# Side-chain replacements in a nanobody against a DUF2283 protein

The surface this nanobody covers is a set of β-strands and neighboring loops, mostly in the N-terminal half of a DUF2283 domain-containing protein from Corynebacterium aquilae. It mixes hydrophobic side chains with polar and acidic ones.

The target sequence is: MSFHVTQNTELDVAYIQLNSNPIAQSREIGQTLIVDVDKFDQAVGVELLSLSHIPLPEDIEKLAHVNKNDVAQLKMGLQTIQRSSVSSGSPTNRSRVDATTQTPTLDPC

The starting nanobody, a 114-residue VHH, is: QVQLVESGGGLVQAGGSLRLSCAASGSIFSILNEGWYRQAPGKQRELVAAILSNGSIKYADSVKGRFTLSRDNAKNTVYLQMNSLKPEDTAVYYCNVMQKEEYWGQGTQVTVSS

A model of the two together, with the target as the first chain:
């Protein structure tokens, strides 16, 4: 199954692809959280339209049907996005943030 | 798989206008955002304007009031109307679409002469 994370910090958005099933519809869970689902209402991907508050995997599982085999990928995707958007310095919504420093000093943008 | 075709770039006098188009084709669904970035020689690529899946539109401060982003859903095409152009708007403009993956056009040159 195809797992993929796409992120644009300038627009404050990200996408987590959990599997490659065709998308049948998108469920707007909140203003900034959209879950794309297949014809069986199972999550295919997660759209984050704000990276200032990244939901816990458990919160998404409560609000959408995430296939058991995709839960680890959901957790990994959210962790990846959290690590990239950690400039706030307070990772209160996640388990432990384990990002070793991405030392930004050698090639600053 | 998404393909992006940009058009509308060119040479224009300062104070003039151009309209860029980005036509998307392929498997177009669940677009998270789409819009335009630009890159001048020796500078980092920067956001110009983008529309998000919830309908909101973001503009770079340097272009607010002068550029307008719009979308024709029937044609899967995004337009950037650029008015009151300045020499500092000179750059290669890239169309960008983000859905499951991020897609970029090949770029279209915009040159604003003083």
């Amino acid at each position: 199954m195809s797992f993929h994370v796409t992120q644009n910090t300038e627009l404050d958005v990200a996408y987590i692809q959990l599997n490659s099933n065709p998308i049948a519809q998108s469920r707007e869970i909140g203003q900034t959280l959209i879950v794309d689902v297949d014809k069986f209402d199972q999550a295919v991907g997660v759209e984050l339209l704000s990276l200032s508050h990244i939901p816990l995997p458990e919160d998404i599982e409560k609000l959408a049907h995430v296939n058991k085999n995709d839960v680890a990928q959901l957790k990994m995707g959210l962790q990846t996005i959290q690590r990239s958007s950690v400039s706030s310095g307070s990772p209160t919504n996640r388990s432990r943030v384990d990002a070793t420093t991405q030392t930004p000093t050698l090639d600053p943008c | 798989q998404v393909q992006l075709v940009e058009s509308g770039g060119g040479l224009v006098q300062a104070g003039g206008s151009l309209r860029l188009s980005c036509a998307a084709s392929g498997s177009i669904f669940s677009i998270l955002n789409e819009g335009w970035y630009r890159q001048a020689p020796g500078k980092q690529r920067e956001l110009v304007a983008a529309i998000l899946s919830n309908g909101s539109i973001k503009y770079a401060d340097s272009v607010k009031g002068r550029f307008t982003l719009s979308r024709d859903n029937a044609k899967n095409t995004v337009y950037l109307q650029m008015n009151s152009l300045k020499p500092e708007d000179t750059a290669v403009y890239y169309c960008n679409v983000m859905q499951k993956e991020e897609y970029w056009g090949q770029g279209t040159q915009v040159t604003v002469s003083s």

Every structure and outcome here is computed, with no laboratory measurement behind it. Each mutant is made from the working design, the best one so far, and compared with it. Numbering is sequential rather than by an antibody scheme, and residues belong to the binder unless marked as the target's.

## Ala50 to Leu

In this binder, Ala50 to Leu is predicted to reduce binding sharply. Ala50, in CDR2, rests against target Leu11, while the mutant cannot be placed reliably on the target. Leucine could add hydrophobic contact, but the space probably suits a methyl group better. Ala50 stays.

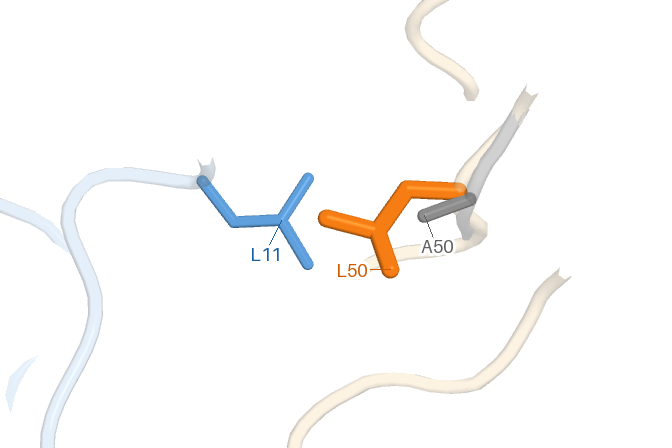
Ala50 to Leu beside target Leu11, laid onto the earlier pose, with the old side chain gray, the new one orange and the target blue. These views use one predicted model apiece and draw its polar contacts as dashes; the text follows the consensus of the predictions, so the two can differ.

## Leu52 to Phe

In silico, the Leu52 to Phe mutant's affinity declines relative to the working design. This CDR2 leucine lies against target Val13, and phenylalanine leaves the binding mode uncertain. A rigid ring may fit less well than a branched chain, so Leu52 stays.

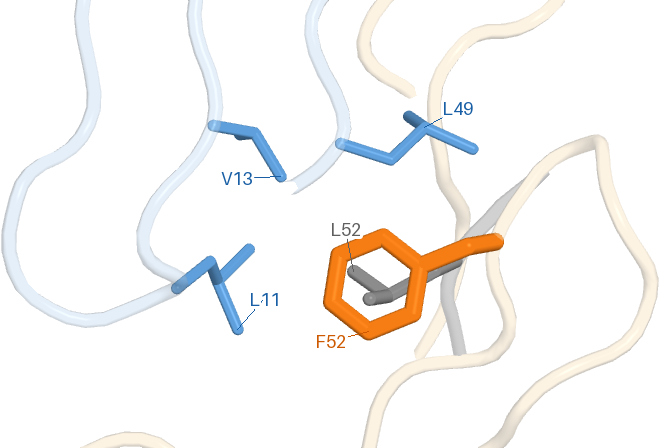
Leu52 to Phe near target Leu11, Val13 and Leu49.

## Phe29 to Glu, Asn54 to Phe and Gln99 to Thr

Looking at Phe29 to Glu, Asn54 to Phe and Gln99 to Thr, the predicted binding verdict is strongly unfavorable. Originally, Phe29 in CDR1 grazes target Ile23, Asn54 in CDR2 meets target Leu49, and Gln99 in CDR3 has no lasting partner. The mutant gives no dependable complex, so blame cannot be assigned, and all three are dropped.

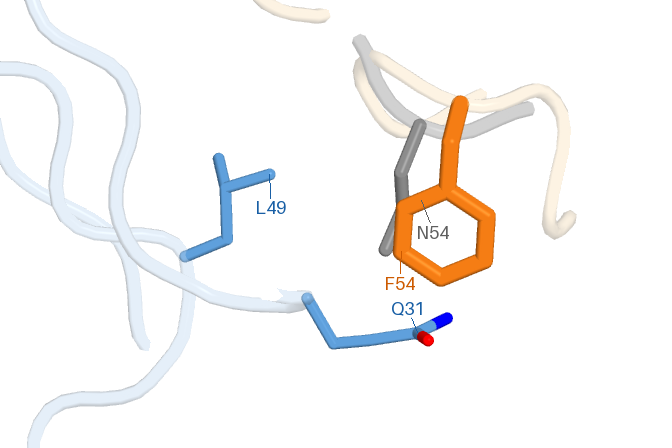
Asn54 to Phe laid onto the earlier pose, near target Gln31 and Leu49.

## Phe29 to Val

In this binder, Phe29 to Val is predicted to boost binding. Valine gives up the ring's faint contact with target Ile23. Elsewhere, Tyr37 and Trp104 reach target Arg94, and the Lys100 backbone gains a hydrogen bond to target His4. Shedding a bulky, little-used ring may let the nanobody settle better. Val29 joins the working design.

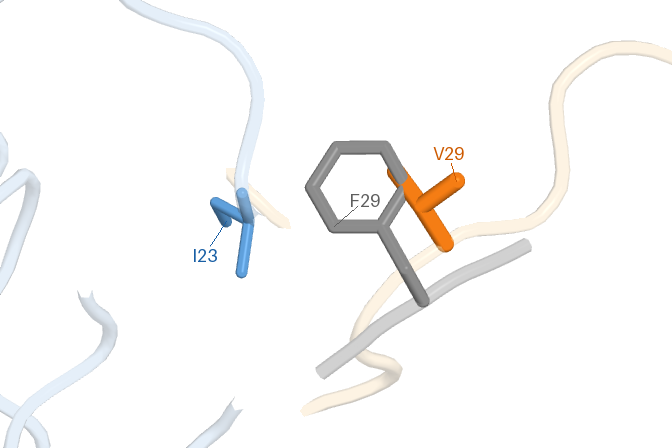
Phe29 to Val beside target Ile23.

## Ser30 to Gly, Met98 to Leu and Glu101 to Leu

In silico, affinity declines for the mutant combining Ser30 to Gly, Met98 to Leu and Glu101 to Leu. Glycine in CDR1 loses the serine's contact with target Ile23. In CDR3, Leu98 still meets target Thr6, but Leu101 cannot keep the glutamate's salt bridge to target Arg96. The contacts with target Arg94 also vanish. Any of these losses could matter, and the set is dropped.

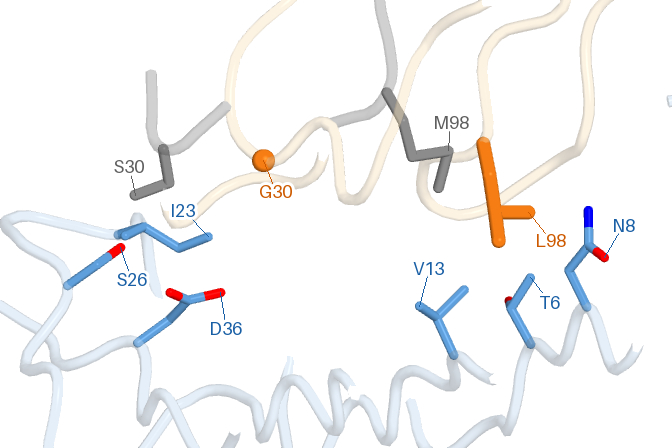
Ser30 to Gly and Met98 to Leu among target Thr6, Asn8, Val13, Ile23, Ser26 and Asp36.

## Leu52 to Phe with Val29 in place

Looking at Leu52 to Phe on this background, the predicted binding verdict is strongly unfavorable. Leu52 now touches both target Leu11 and Val13, and phenylalanine again yields no trustworthy placement. The repeat supports the idea that this hydrophobic patch is selective about shape. Leu52 stays.

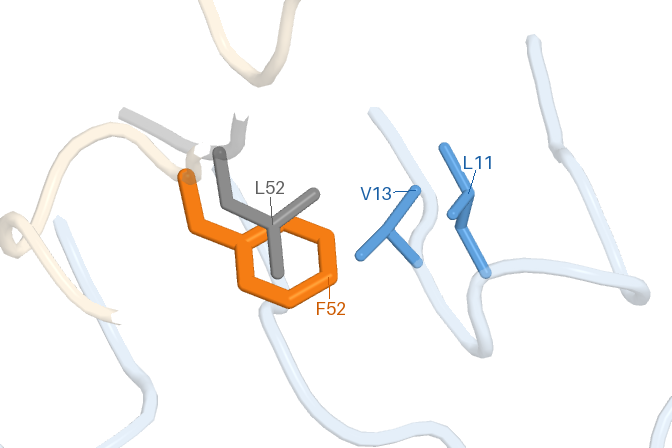
Leu52 to Phe beside target Leu11 and Val13.

## Asn33 to Ala, Lys100 to Ala and Glu101 to Tyr

In this binder, Asn33 to Ala, Lys100 to Ala and Glu101 to Tyr together are predicted to boost binding. Ala33 in CDR1 only brushes target Leu11, which the asparagine contacted. Ala100 loses the lysine's reach to target Asn21 and Ile23, but lies against target Tyr15 and Gln17, with backbone hydrogen bonds to target His4 and Thr6. Tyr101 trades the salt bridge with target Arg96 for contact with target His4.

Leu32 also spreads onto target Val13, Ala14 and Leu49. A closer fit of CDR3 along the target's strand is a plausible explanation, though no replacement can be credited alone. All three are carried forward.

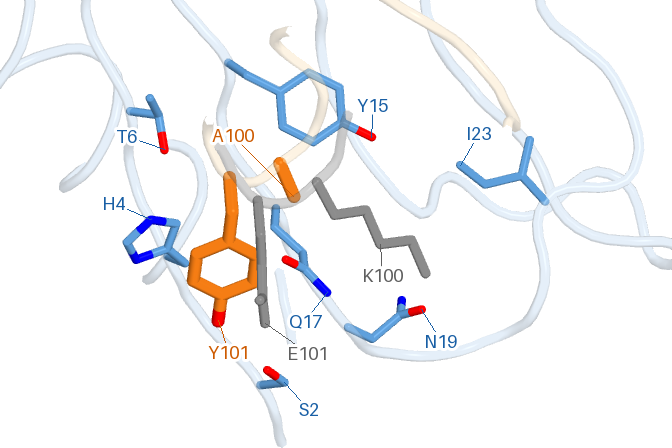
Lys100 to Ala and Glu101 to Tyr near target His4, Thr6, Tyr15, Gln17 and Ile23.

## Ser30 to Lys, Leu32 to Arg and Ala100 to Gly

In silico, the mutant with Ser30 to Lys, Leu32 to Arg and Ala100 to Gly has lower affinity than the working design. Lys30 forms a salt bridge with target Asp36, formerly a hydrogen-bond partner of the serine. Arg32 pairs with target Asp36 and Glu47 but gives up target Val13, Ala14 and Leu49. Gly100 keeps its backbone bonds while losing target Tyr15 and Gln17, and the nanobody moves. The new charge pairs apparently do not repay the lost packing, and nothing is kept.

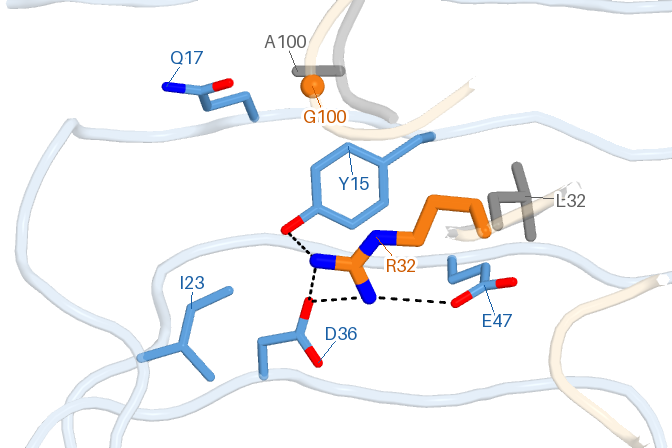
Leu32 to Arg and Ala100 to Gly near target Tyr15, Gln17, Asp36 and Glu47, with the old binder laid onto the new pose.

## Leu32 to Ala

Looking at Leu32 to Ala, the predicted binding verdict is favorable. The CDR1 leucine touches target Val13, Ala14, Tyr15, Glu47 and Leu49, whereas alanine keeps only target Glu47. Lost contacts do not explain a gain, but the larger side chain may have been crowding this spot. Ala32 enters the working design.

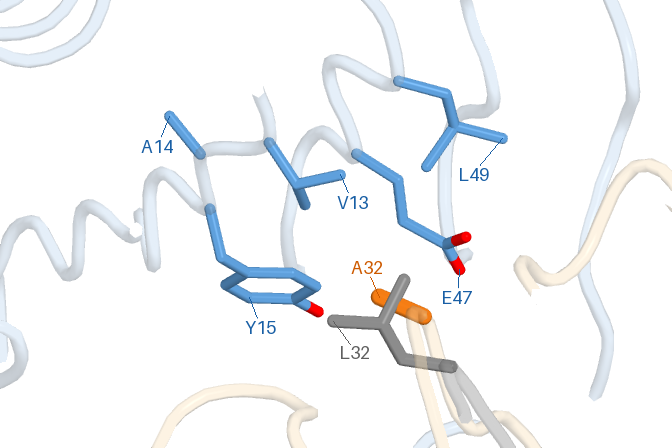
Leu32 to Ala among target Val13, Ala14, Tyr15, Glu47 and Leu49.

## Ser53 to Met

In this binder, Ser53 to Met is predicted to weaken binding greatly. The CDR2 serine hydrogen-bonds to target Glu47, while methionine reaches target Ile34 instead. A carboxylate at an interface generally needs a hydrogen-bond donor, which the methionine side chain cannot supply. That likely explains the cost, and Ser53 stays.

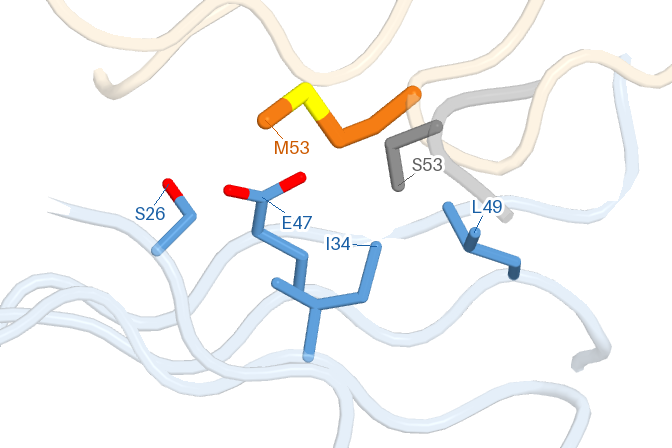
Ser53 to Met near target Ser26, Ile34, Glu47 and Leu49.

## Ile57 to Leu

In silico, the Ile57 to Leu mutant's affinity is about on par with the working design. Neither side chain at this CDR2 position engages the target consistently, so exchanging isomers has little to act on. Ile57 is retained.

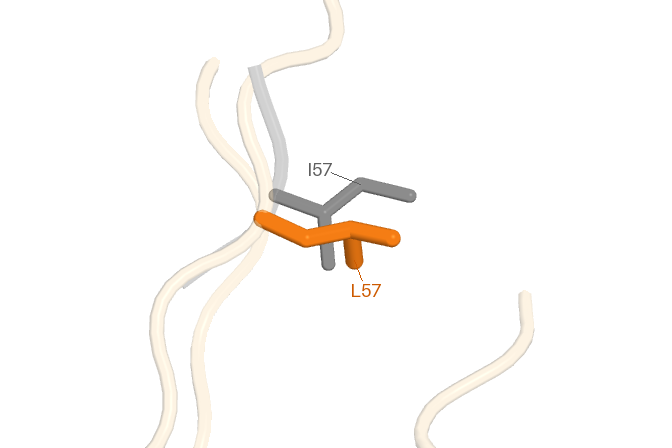
Ile57 to Leu, with no target residue close enough to draw.

## Leu52 to Tyr, Ala100 to Ser and Glu102 to Gln

Looking at Leu52 to Tyr, Ala100 to Ser and Glu102 to Gln, the predicted binding verdict is unfavorable. Tyr52 keeps the leucine's contacts and adds a hydrogen bond to the backbone of target Leu11. Ser100 adds one to target Gln17, and Gln102 in CDR3 preserves the bond to target Asn8.

However, Lys58 in CDR2 leaves target Leu11 for the backbone of target Glu10, and framework Leu47 loses its backbone bond to that glutamate. The ring at 52 may disturb this loop, consistent with the phenylalanine results, but it is not isolated here. The set is dropped.

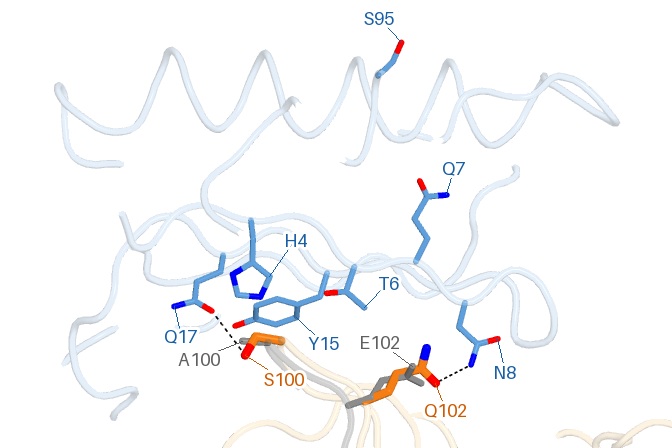
Ala100 to Ser and Glu102 to Gln near target His4, Thr6, Asn8, Tyr15 and Gln17.

## Ser30 to Gly, Ser56 to Tyr and Met98 to Leu

In this binder, Ser30 to Gly, Ser56 to Tyr and Met98 to Leu together are predicted to boost binding. Gly30 surrenders hydrogen bonds to target Ser26, Asp36 and Glu47 and merely skims that surface. Position 56 in CDR2 has no regular partner before or after. Leu98 keeps the methionine's contacts with target Thr6, Asn8 and Val13 but loses target Ala14.

The contacts do not account for the gain. Gly30 and Leu98 also appeared in a mutant that fared worse, so the background or accompanying replacement evidently matters. All three are carried forward.

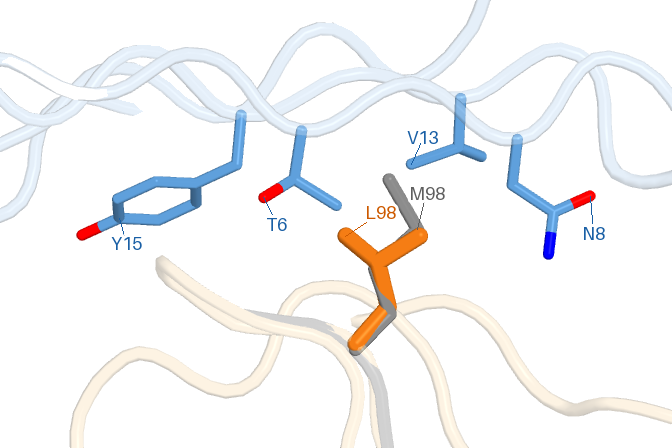
Met98 to Leu near target Thr6, Asn8, Val13 and Tyr15, with the old binder laid onto the new pose.

## Ile31 to Tyr, Ala50 to Tyr and Tyr59 to Asn

In silico, affinity falls for the mutant with Ile31 to Tyr, Ala50 to Tyr and Tyr59 to Asn. Position 31 in CDR1 only grazes target Glu47 either way, and position 59 in CDR2 stays unengaged. Tyr50 adds a hydrogen bond to the backbone of target Leu11, but the nanobody repositions and Lys58 no longer rests against that leucine. As with Leu50, excess bulk is a reasonable suspect. None is kept.

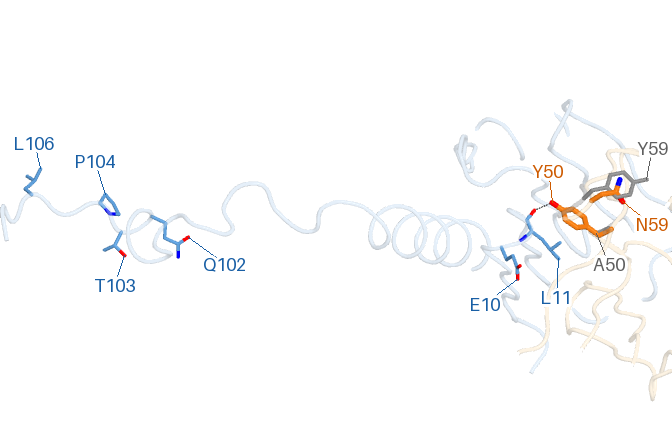
Ala50 to Tyr and Tyr59 to Asn with target Glu10, Leu11, Gln102, Thr103, Pro104 and Leu106.

## Ala32 to Val, Asn54 to Tyr and Tyr56 to Ser

Looking at Ala32 to Val, Asn54 to Tyr and Tyr56 to Ser, the predicted binding verdict is strongly unfavorable. Val32 adds contact with target Val13 and Tyr15, and Ser56 stays unengaged. Asn54 bonded to the backbone of target Gln31, whereas Tyr54 bonds to that of target Gly30 and Leu33 and spreads across the neighboring residues.

Meanwhile, Leu98 loses target Asn8 and Val13, and Lys58 loses its bond to target Leu11. Added bulk in CDR1 and CDR2 may pry other contacts loose. The working design stands.

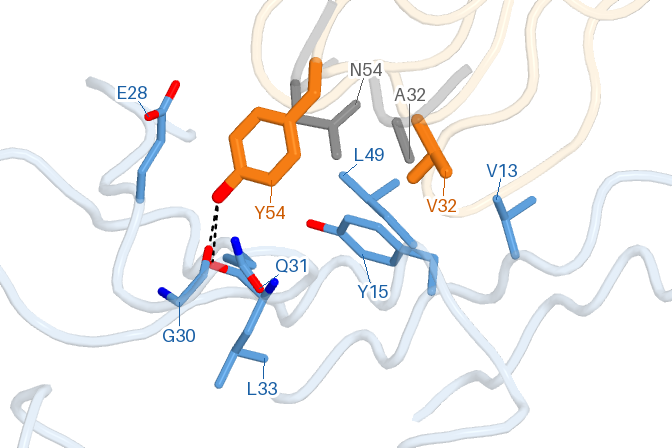
Asn54 to Tyr and Ala32 to Val among target Val13, Tyr15, Gly30, Gln31, Leu33 and Leu49.

## Tyr59 to Met, Leu98 to His and Glu102 to Asn

In this binder, Tyr59 to Met, Leu98 to His and Glu102 to Asn are predicted to reduce binding. Position 59 still has no partner. His98 hydrogen-bonds to target Thr6 but loses contact with target Asn8, and the shorter Asn102 drops the glutamate's bond to that asparagine. The nanobody moves, and the Ala100 backbone lets go of target Thr6. A loosened CDR3 probably explains the decline, and the set is dropped.

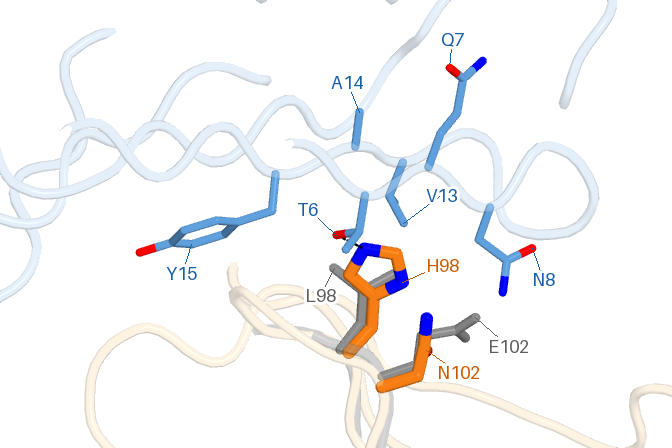
Leu98 to His and Glu102 to Asn near target Thr6, Gln7, Asn8, Val13 and Tyr15.

## Val29 to Ser, Tyr56 to Arg and Lys58 to Tyr

In silico, the mutant with Val29 to Ser, Tyr56 to Arg and Lys58 to Tyr declines in affinity. Val29 by now touches target Ile23 and Gln25, and serine keeps only the isoleucine. Arg56 finds no partner. Tyr58 still meets target Leu11 but lacks the lysine's hydrogen bond to its backbone, and the binding position changes. Either loss could contribute, and none of the three is kept.

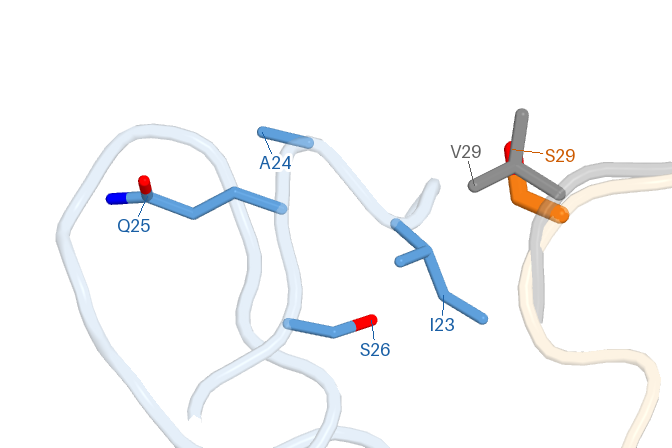
Val29 to Ser beside target Ile23, Ala24, Gln25 and Ser26.

## Ala32 to Met, Ile57 to Val and Tyr59 to Trp

Looking at Ala32 to Met, Ile57 to Val and Tyr59 to Trp, the predicted binding verdict is unfavorable. Positions 57 and 59 remain unengaged. Met32 recovers the broad contacts leucine once made there, but the nanobody shifts and Leu98 loses target Thr6, Asn8 and Val13. As with Val32, a larger residue here seems to compete with CDR3. The working design is unchanged.

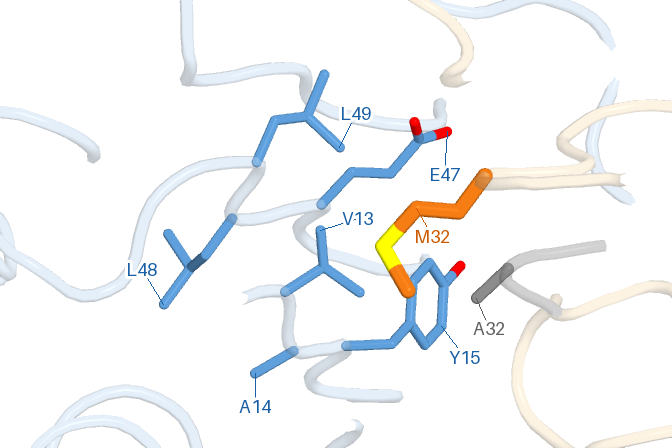
Ala32 to Met among target Val13, Ala14, Tyr15, Glu47, Leu48 and Leu49.

## Gly30 to Tyr, Ser53 to Met and Ile57 to Phe

In this binder, Gly30 to Tyr, Ser53 to Met and Ile57 to Phe are predicted to reduce binding sharply. Tyr30 covers target Ile23, Gln25 and Ser26 and bonds to the backbone of target Ala24, while the nanobody moves and Val29 loses target Ile23. Phe57 has no partner. Met53 again trades the bond to target Glu47 for contact with target Ile34. That replacement was very costly alone, making it the likeliest cause, and all three are dropped.

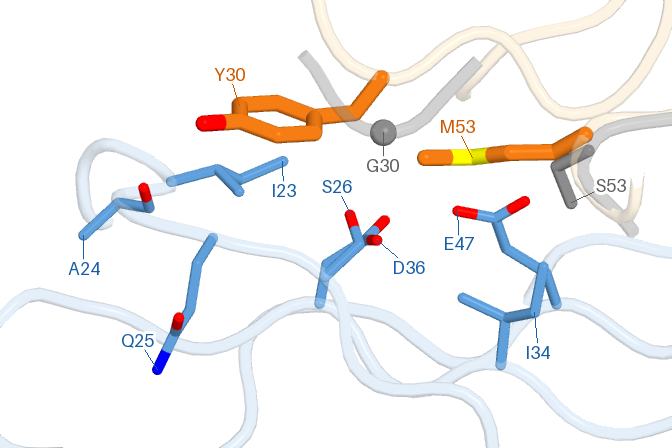
Gly30 to Tyr and Ser53 to Met near target Ile23, Ala24, Gln25, Ser26, Ile34 and Glu47.

## What this target wants from a binder

The best design carries Val29, Gly30, Ala32, Ala33, Tyr56, Leu98, Ala100 and Tyr101. Its predicted binding is far better than the starting nanobody's, and its interface is modelled with confidence.

Its sequence is: QVQLVESGGGLVQAGGSLRLSCAASGSIVGIAAEGWYRQAPGKQRELVAAILSNGYIKYADSVKGRFTLSRDNAKNTVYLQMNSLKPEDTAVYYCNVLQAYEYWGQGTQVTVSS

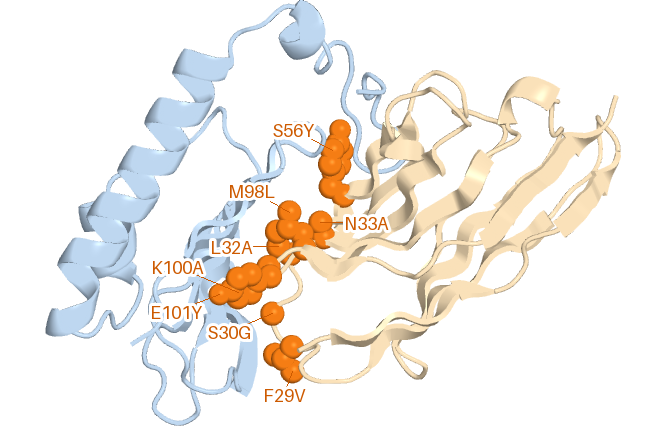
The final complex, with the target pale blue, the binder pale orange and side chains that differ from the start as orange spheres.

The predictions favor a CDR3 lying close along the target's N-terminal strand. Ala100 bonds through its backbone to target His4 and Thr6, Tyr101 rests against target His4, and hydrophobic Leu98 meets target Thr6, Asn8 and Val13. Glu102 and framework Tyr37 supply hydrogen bonds to target Asn8. These CDR3 side chains were tested only in combinations, so their individual preferences are less certain.

Around target Leu11 and Val13, the predictions favor modest aliphatic side chains at Leu47, Ala50 and Leu52, with Lys58 bonding to the target backbone. Target Glu47 appears to want a small hydrogen-bond donor such as Ser53, and Asn54 provides a compact polar link to the backbone of target Gln31. In CDR1, single replacements support valine over phenylalanine at 29 and alanine over leucine at 32.

The computed results argue against extra bulk at 32 and 50, aromatic rings at 52 and probably 54, and methionine at 53. Above all, they warn against judging a side chain by its own new contacts, since those often come with losses elsewhere on this surface.